Q: What is the target?

A: It is part of human spectrin beta chain, non-erythrocytic 5 (SPTBN5). The site spans largely hydrophobic strands, neighboring loops and a bit of helix.

Q: Here is the target: TPTMEGSLEFKQHLLPGGRQPSSSSWDSCRGNLQGSSLSLFLDERMAAEKVASIALLDLTGARCERLRGRHGRKHTFSLRLTSGAEILFAAPSEEQAESWWRALGSTAA

And here is the starting binder, a nanobody: EVQVVESGGGLVQPGGSLRLSCAASGFSLSTSGMSVGWYRQAPGNQHERVATIFRGGSTNYPDSVKGRFTISRDNAKNTGYLQMNSLKSEDTAVYYCATRGDTMDGALWDYWGQGTQVTVSS

Here is the predicted structure of the unmutated complex.
Amino acid sequence: TPTMEGSLEFKQHLLPGGRQPSSSSWDSCRGNLQGSSLSLFLDERMAAEKVASIALLDLTGARCERLRGRHGRKHTFSLRLTSGAEILFAAPSEEQAESWWRALGSTAA
Amino acid sequence: EVQVVESGGGLVQPGGSLRLSCAASGFSLSTSGMSVGWYRQAPGNQHERVATIFRGGSTNYPDSVKGRFTISRDNAKNTGYLQMNSLKSEDTAVYYCATRGDTMDGALWDYWGQGTQVTVSS
Repeated sequence: TPTMEGSLEFKQHLLPGGRQPSSSSWDSCRGNLQGSSLSLFLDERMAAEKVASIALLDLTGARCERLRGRHGRKHTFSLRLTSGAEILFAAPSEEQAESWWRALGSTAA
Repeated sequence: EVQVVESGGGLVQPGGSLRLSCAASGFSLSTSGMSVGWYRQAPGNQHERVATIFRGGSTNYPDSVKGRFTISRDNAKNTGYLQMNSLKSEDTAVYYCATRGDTMDGALWDYWGQGTQVTVSS
């Protein structure tokens, strides 16, 4: 069963290898955490049908940290992958950000 | 060496049309593993996603352009396209093409073009 799903905003902070992206801004998605994978879908229909994700992230060895509001968002956390990529996320509420942080941290361990 | 180059921008009147191209080299769009996206940025604003075409051919558009913009790709030509119809002054922006070749390493978009200016003015 999925560990967690819900609305998120996301932003590419670092590319694989820790490189700075040439362009980065916040975008909206539906996140779906299942097994050791986090899928990001651009709309609700794609999420419900589980097709055409914009990202399928392997969480093995990843690190998830809670952030204080920066980059124009309040309820944020980061996900650093073993590739060196880092994606920032913002949830609709502090409660949801904490839930995501706990779920992602548990999966990454 | 991977390159992505946009073309097709220009000055048009409201109600007009433009077709943008996103030419890729150094990798192939022919596999079902590639996504192409179009973003735009007006001065003082963040990038806004305006169209995405996914590996299987599914597309996604925000409400601001739905019904007016159509994304497509021609795998044989290694090129993505954005057909923009019924253009409005608020569509004025630099349009960027982005592509992604790998799905698991955390790069949401691997390669970006330099942008092509679209100006809609009466």

What is the evidence?

A: Every structure and outcome here is predicted, with no measurements involved. Numbering runs sequentially along each chain. Each step makes swaps in the best binder so far, the parent.

Q: Binder Leu108, in CDR3, lies against target Phe10, Gln12 and Ile87, and its backbone hydrogen-bonds to Gln12. Would binding be better or worse after p.Leu108Glu?

A: Far worse, by prediction. No reliable pose emerges, but a charge probably suits this greasy patch poorly.

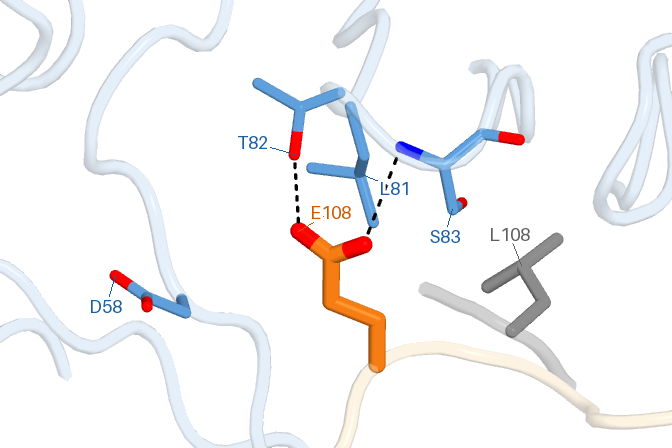
The p.Leu108Glu swap near target Asp58, Leu81 and Ser83 (blue), with the old side chain (gray) overlaid on the pose of the new (orange). Dashes in these pictures mark polar contacts in a single prediction; the discussion ignores those that don't recur across predictions.

Q: Could p.Leu108Ile, at that same patch, cost some grip?

A: No, the predicted grip tightens, and this becomes the parent. Isoleucine keeps target Phe10, Ile87 and the backbone bond to Gln12. Its branching may fit better, though no added contact explains the gain.

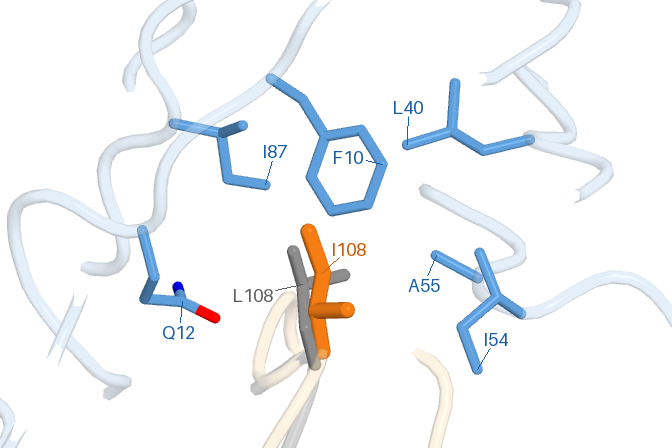
The p.Leu108Ile swap among target Phe10, Gln12 and Ile87.

Q: Binder Asn60 touches target Leu42 and Met46 and hydrogen-bonds to Asp43, while binder Gly106 bonds through its backbone to target Gln12. Does p.Asn60Lys/p.Gly106His hold on any differently?

A: Yes, it loses much of its modelled hold and has no dependable pose. Either larger side chain might disrupt a hydrogen bond.

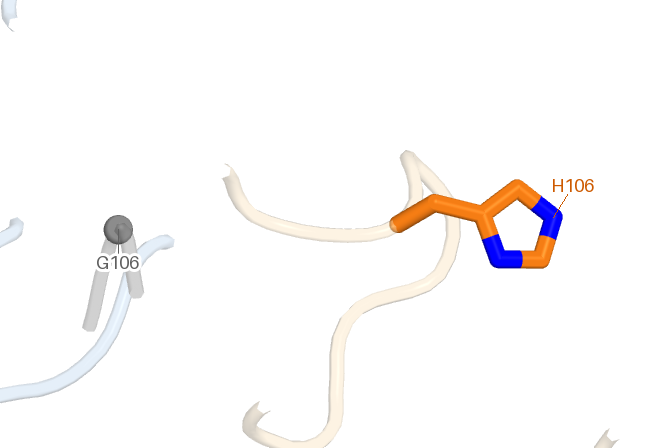
The p.Gly106His swap, with the parent overlaid on the new pose.

Q: Binder Ile108 sits against target Phe10 and Ile87. What would you expect from p.Ile108Phe?

A: Probably much weaker binding. The pose is uncertain; the ring may be too bulky despite being hydrophobic.

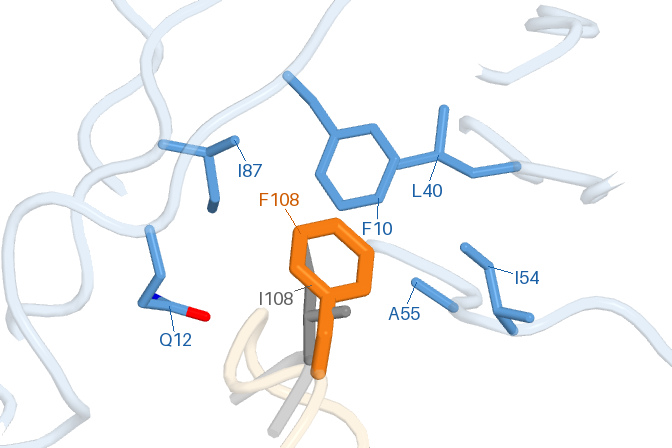
The p.Ile108Phe swap among target Phe10, Gln12 and Ile87.

Q: Binder Phe54, in CDR2, covers target Leu42, Met46, Ala52, Ser53 and Ile54, and binder Trp109 also meets Ile54. Can I order p.Phe54Glu/p.Trp109Leu without losing binding?

A: No, predicted binding drops sharply, with no clear pose. Placing a charge on a hydrophobic surface, removing the tryptophan ring, or both could be responsible.

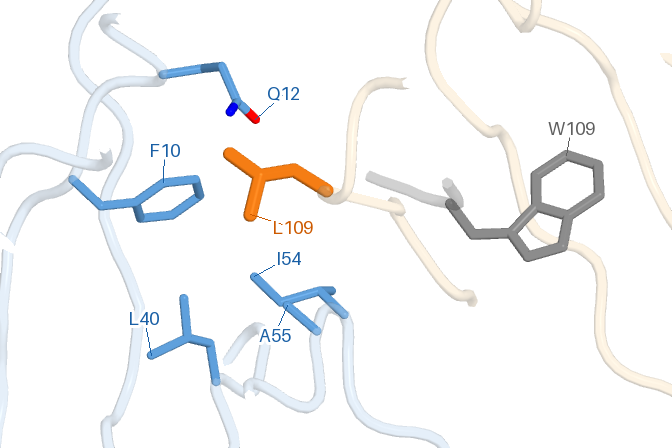
The p.Trp109Leu swap near target Phe10, Gln12 and Ile54, with the parent overlaid.

Q: Binder Ser58, in CDR2, only grazes target Met46 and Ala52, and binder Gly106 has its backbone bond to target Gln12. Better or worse after p.Ser58Tyr/p.Gly106Arg?

A: Far better, as computed, and both carry forward. Tyr58 rests on target Val51 and Ala52, while Arg106 meets target Ser83 and bonds to it through its own backbone. Among other shifts, binder Asp105 leaves target Pro16 for a backbone bond with Asp58. The longer side chains may fill gaps, but neither earns sole credit.

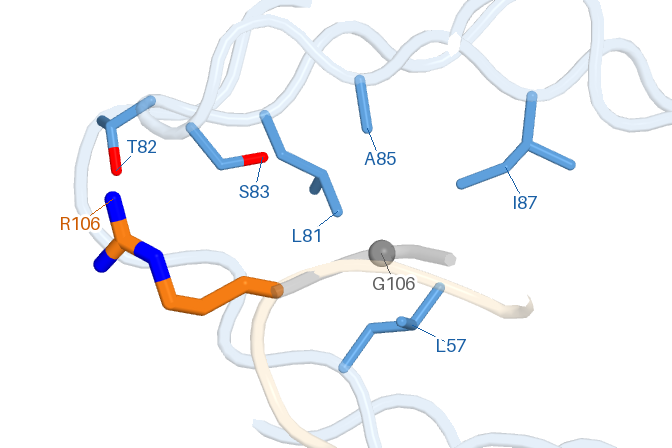
The p.Gly106Arg swap beside target Leu81, Thr82 and Ser83.

Q: Binder Phe54 still covers the patch around target Met46, and binder Arg100, in CDR3, hydrogen-bonds to the backbone of target Ile54. Could p.Phe54Ala/p.Arg100Met cost some grip?

A: Yes, the modelled grip loosens greatly, leaving no trustworthy pose. Giving up both the packing and the bond may be too much.

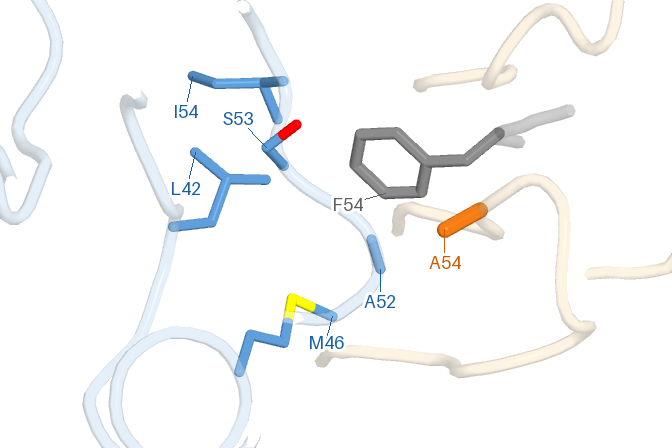
The p.Phe54Ala swap facing target Leu42, Met46 and Ile54.

Q: Binder Thr52 hardly reaches target Leu42, while binder Tyr58 lies on target Val51 and Ala52. Does p.Thr52Asn/p.Tyr58Ser change the hold?

A: Yes, the predicted hold is far weaker and the placement uncertain. Lost tyrosine packing is a plausible cause, though asparagine may contribute.

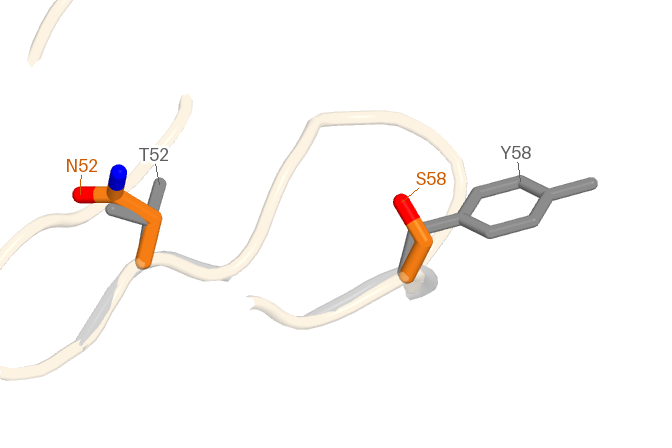
The p.Thr52Asn/p.Tyr58Ser swaps, with the parent overlaid on the new pose.

Q: Binder Ile108 now touches target Phe10, Gln12, Ile54 and Ile87. What should p.Tyr58Ser/p.Ile108Val do, removing that same tyrosine too?

A: It is expected to weaken binding greatly. The pose shifts: Val108 meets target Gln12 and Leu15, Ser58 skims target Met46 and Ala52, and binder His47 loses its bonds to target Ser23 and Ser25. The smaller pair may anchor the loops poorly.

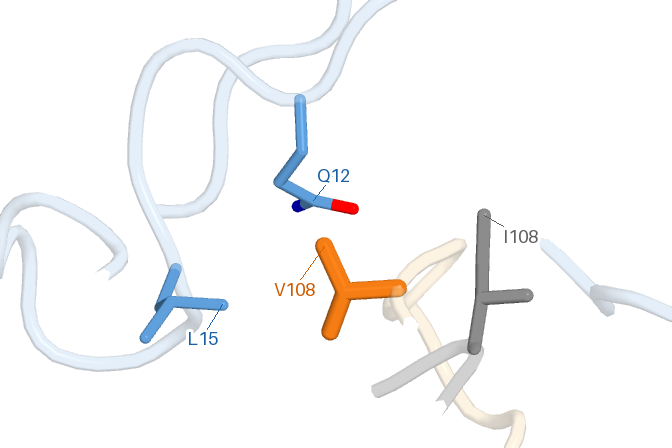
The p.Ile108Val swap near target Gln12 and Leu15, with the parent overlaid.

Q: With binder Tyr58 on target Val51 and Ala52, and binder Arg100 bonded to target Ile54, can I safely order p.Tyr58Ser/p.Arg100His?

A: No, computed binding falls steeply, without a convincing pose. Every step removing Tyr58 fares badly, which implicates it, although none removes it alone.

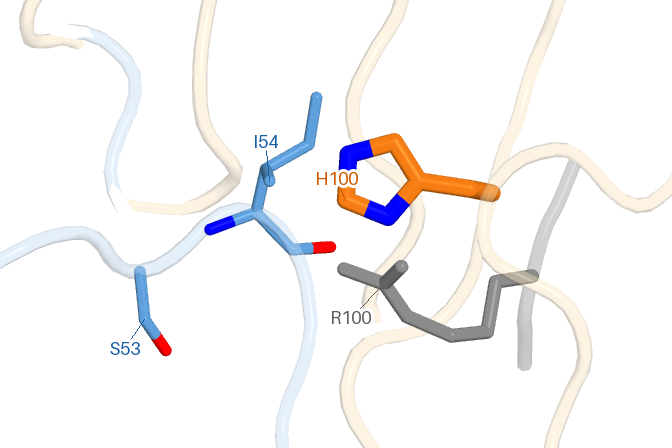
The p.Arg100His swap beside target Ser53 and Ile54.

Q: Binder Asp105 lies against target Asp58, sharing a backbone bond and a negative charge, and binder Phe54 retains its patch. Better or worse after p.Phe54Val/p.Asp105Tyr?

A: Better, by prediction, making this the parent. Tyr105 keeps the backbone bond and leans on target Leu56, while Val54 touches only target Ala52 and Ile54. Relief of charge repulsion may help, but the two swaps cannot be separated.

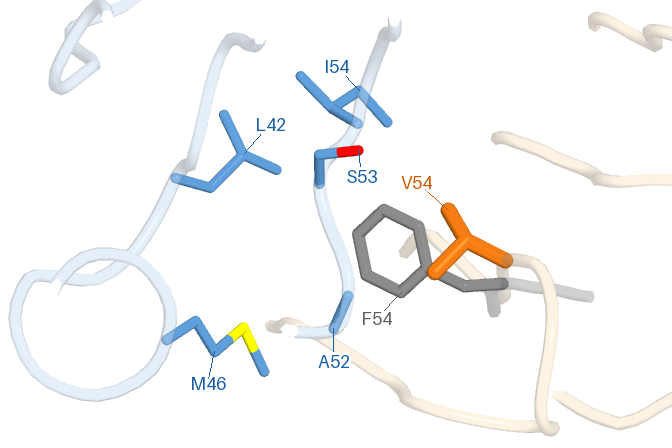
The p.Phe54Val swap facing target Met46, Ala52 and Ile54.

Q: Could p.Arg100Ile loosen the grip by removing the bond to target Ile54?

A: No, the predicted grip stays about the same, and the parent is kept. Ile100 makes no lasting target contact, so that bond appears dispensable here.

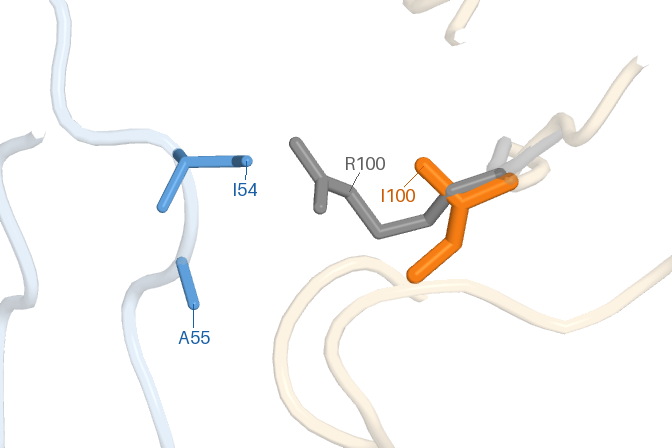
The p.Arg100Ile swap near target Ile54 and Ala55.

Q: In CDR3, binder Tyr105 contacts target Leu56 and Asp58, and binder Tyr111 rests against target Arg19. Does p.Tyr105Ser/p.Tyr111Gln hold on differently?

A: Yes, it is predicted to lose hold. Ser105 bonds backbone to backbone with target Leu56, and Gln111 hydrogen-bonds to target Arg19. These polar contacts may not repay the loss of one or both rings.

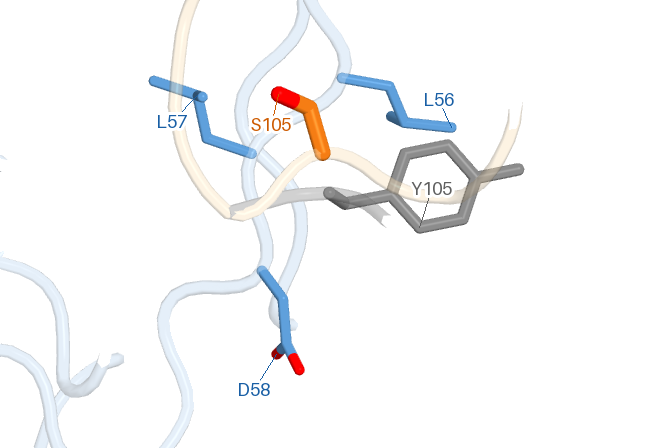
The p.Tyr105Ser swap alongside target Leu56, Leu57 and Asp58.

Q: What would you expect of p.Tyr105Phe, at the same contact with target Leu56 and Asp58?

A: Little change in predicted binding, so the parent stays. Phe105 touches both residues and keeps the backbone bond, suggesting the hydroxyl is unnecessary.

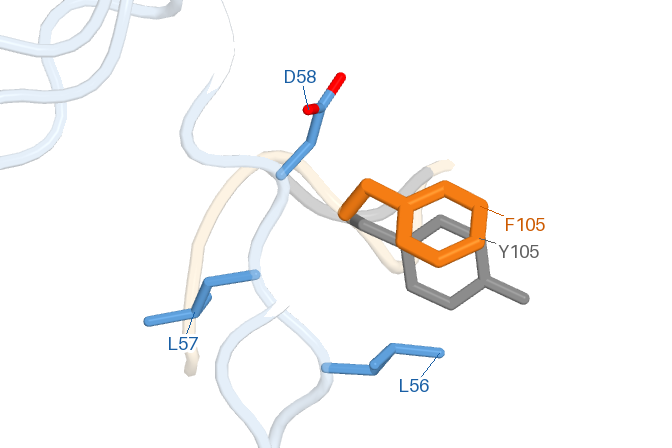
The p.Tyr105Phe swap alongside target Leu56, Leu57 and Asp58.

Q: Which design ranks best overall?

A: The one carrying p.Phe54Val/p.Ser58Tyr/p.Asp105Tyr/p.Gly106Arg/p.Leu108Ile, predicted to bind far better than the start, with a confidently modelled interface.

Its sequence is: EVQVVESGGGLVQPGGSLRLSCAASGFSLSTSGMSVGWYRQAPGNQHERVATIVRGGYTNYPDSVKGRFTISRDNAKNTGYLQMNSLKSEDTAVYYCATRGDTMYRAIWDYWGQGTQVTVSS

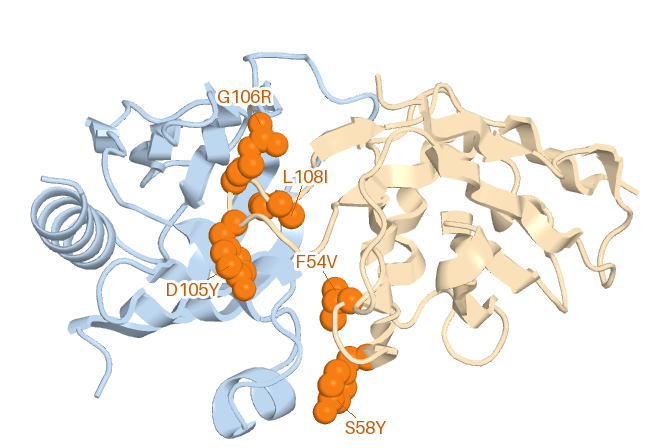
The final complex, with the target pale blue, the binder pale orange and the changed side chains as orange spheres.

Q: What does this target want from a binder?

A: The predictions favor well-fitted hydrophobic contacts from CDR3 and CDR2. The clearest preference is isoleucine at binder position 108, against target Phe10 and Ile87. Paired swaps support tyrosine at 58, on target Val51 and Ala52, together with arginine at 106, by target Ser83. They also support an aromatic ring at 105, over target Leu56, alongside valine at 54. Binder position 100 accepts arginine or isoleucine.

The binder's framework also takes part in the model, though its contribution is untested: Arg49 forms a salt bridge with target Asp27, and His47 and Trp112 meet the loop around target Ser23.

The predictions disfavor glutamate or phenylalanine at binder position 108, as well as combinations that shrink Tyr58, put alanine or glutamate at 54, pair Lys60 with His106, or strip the rings from 105 and 111.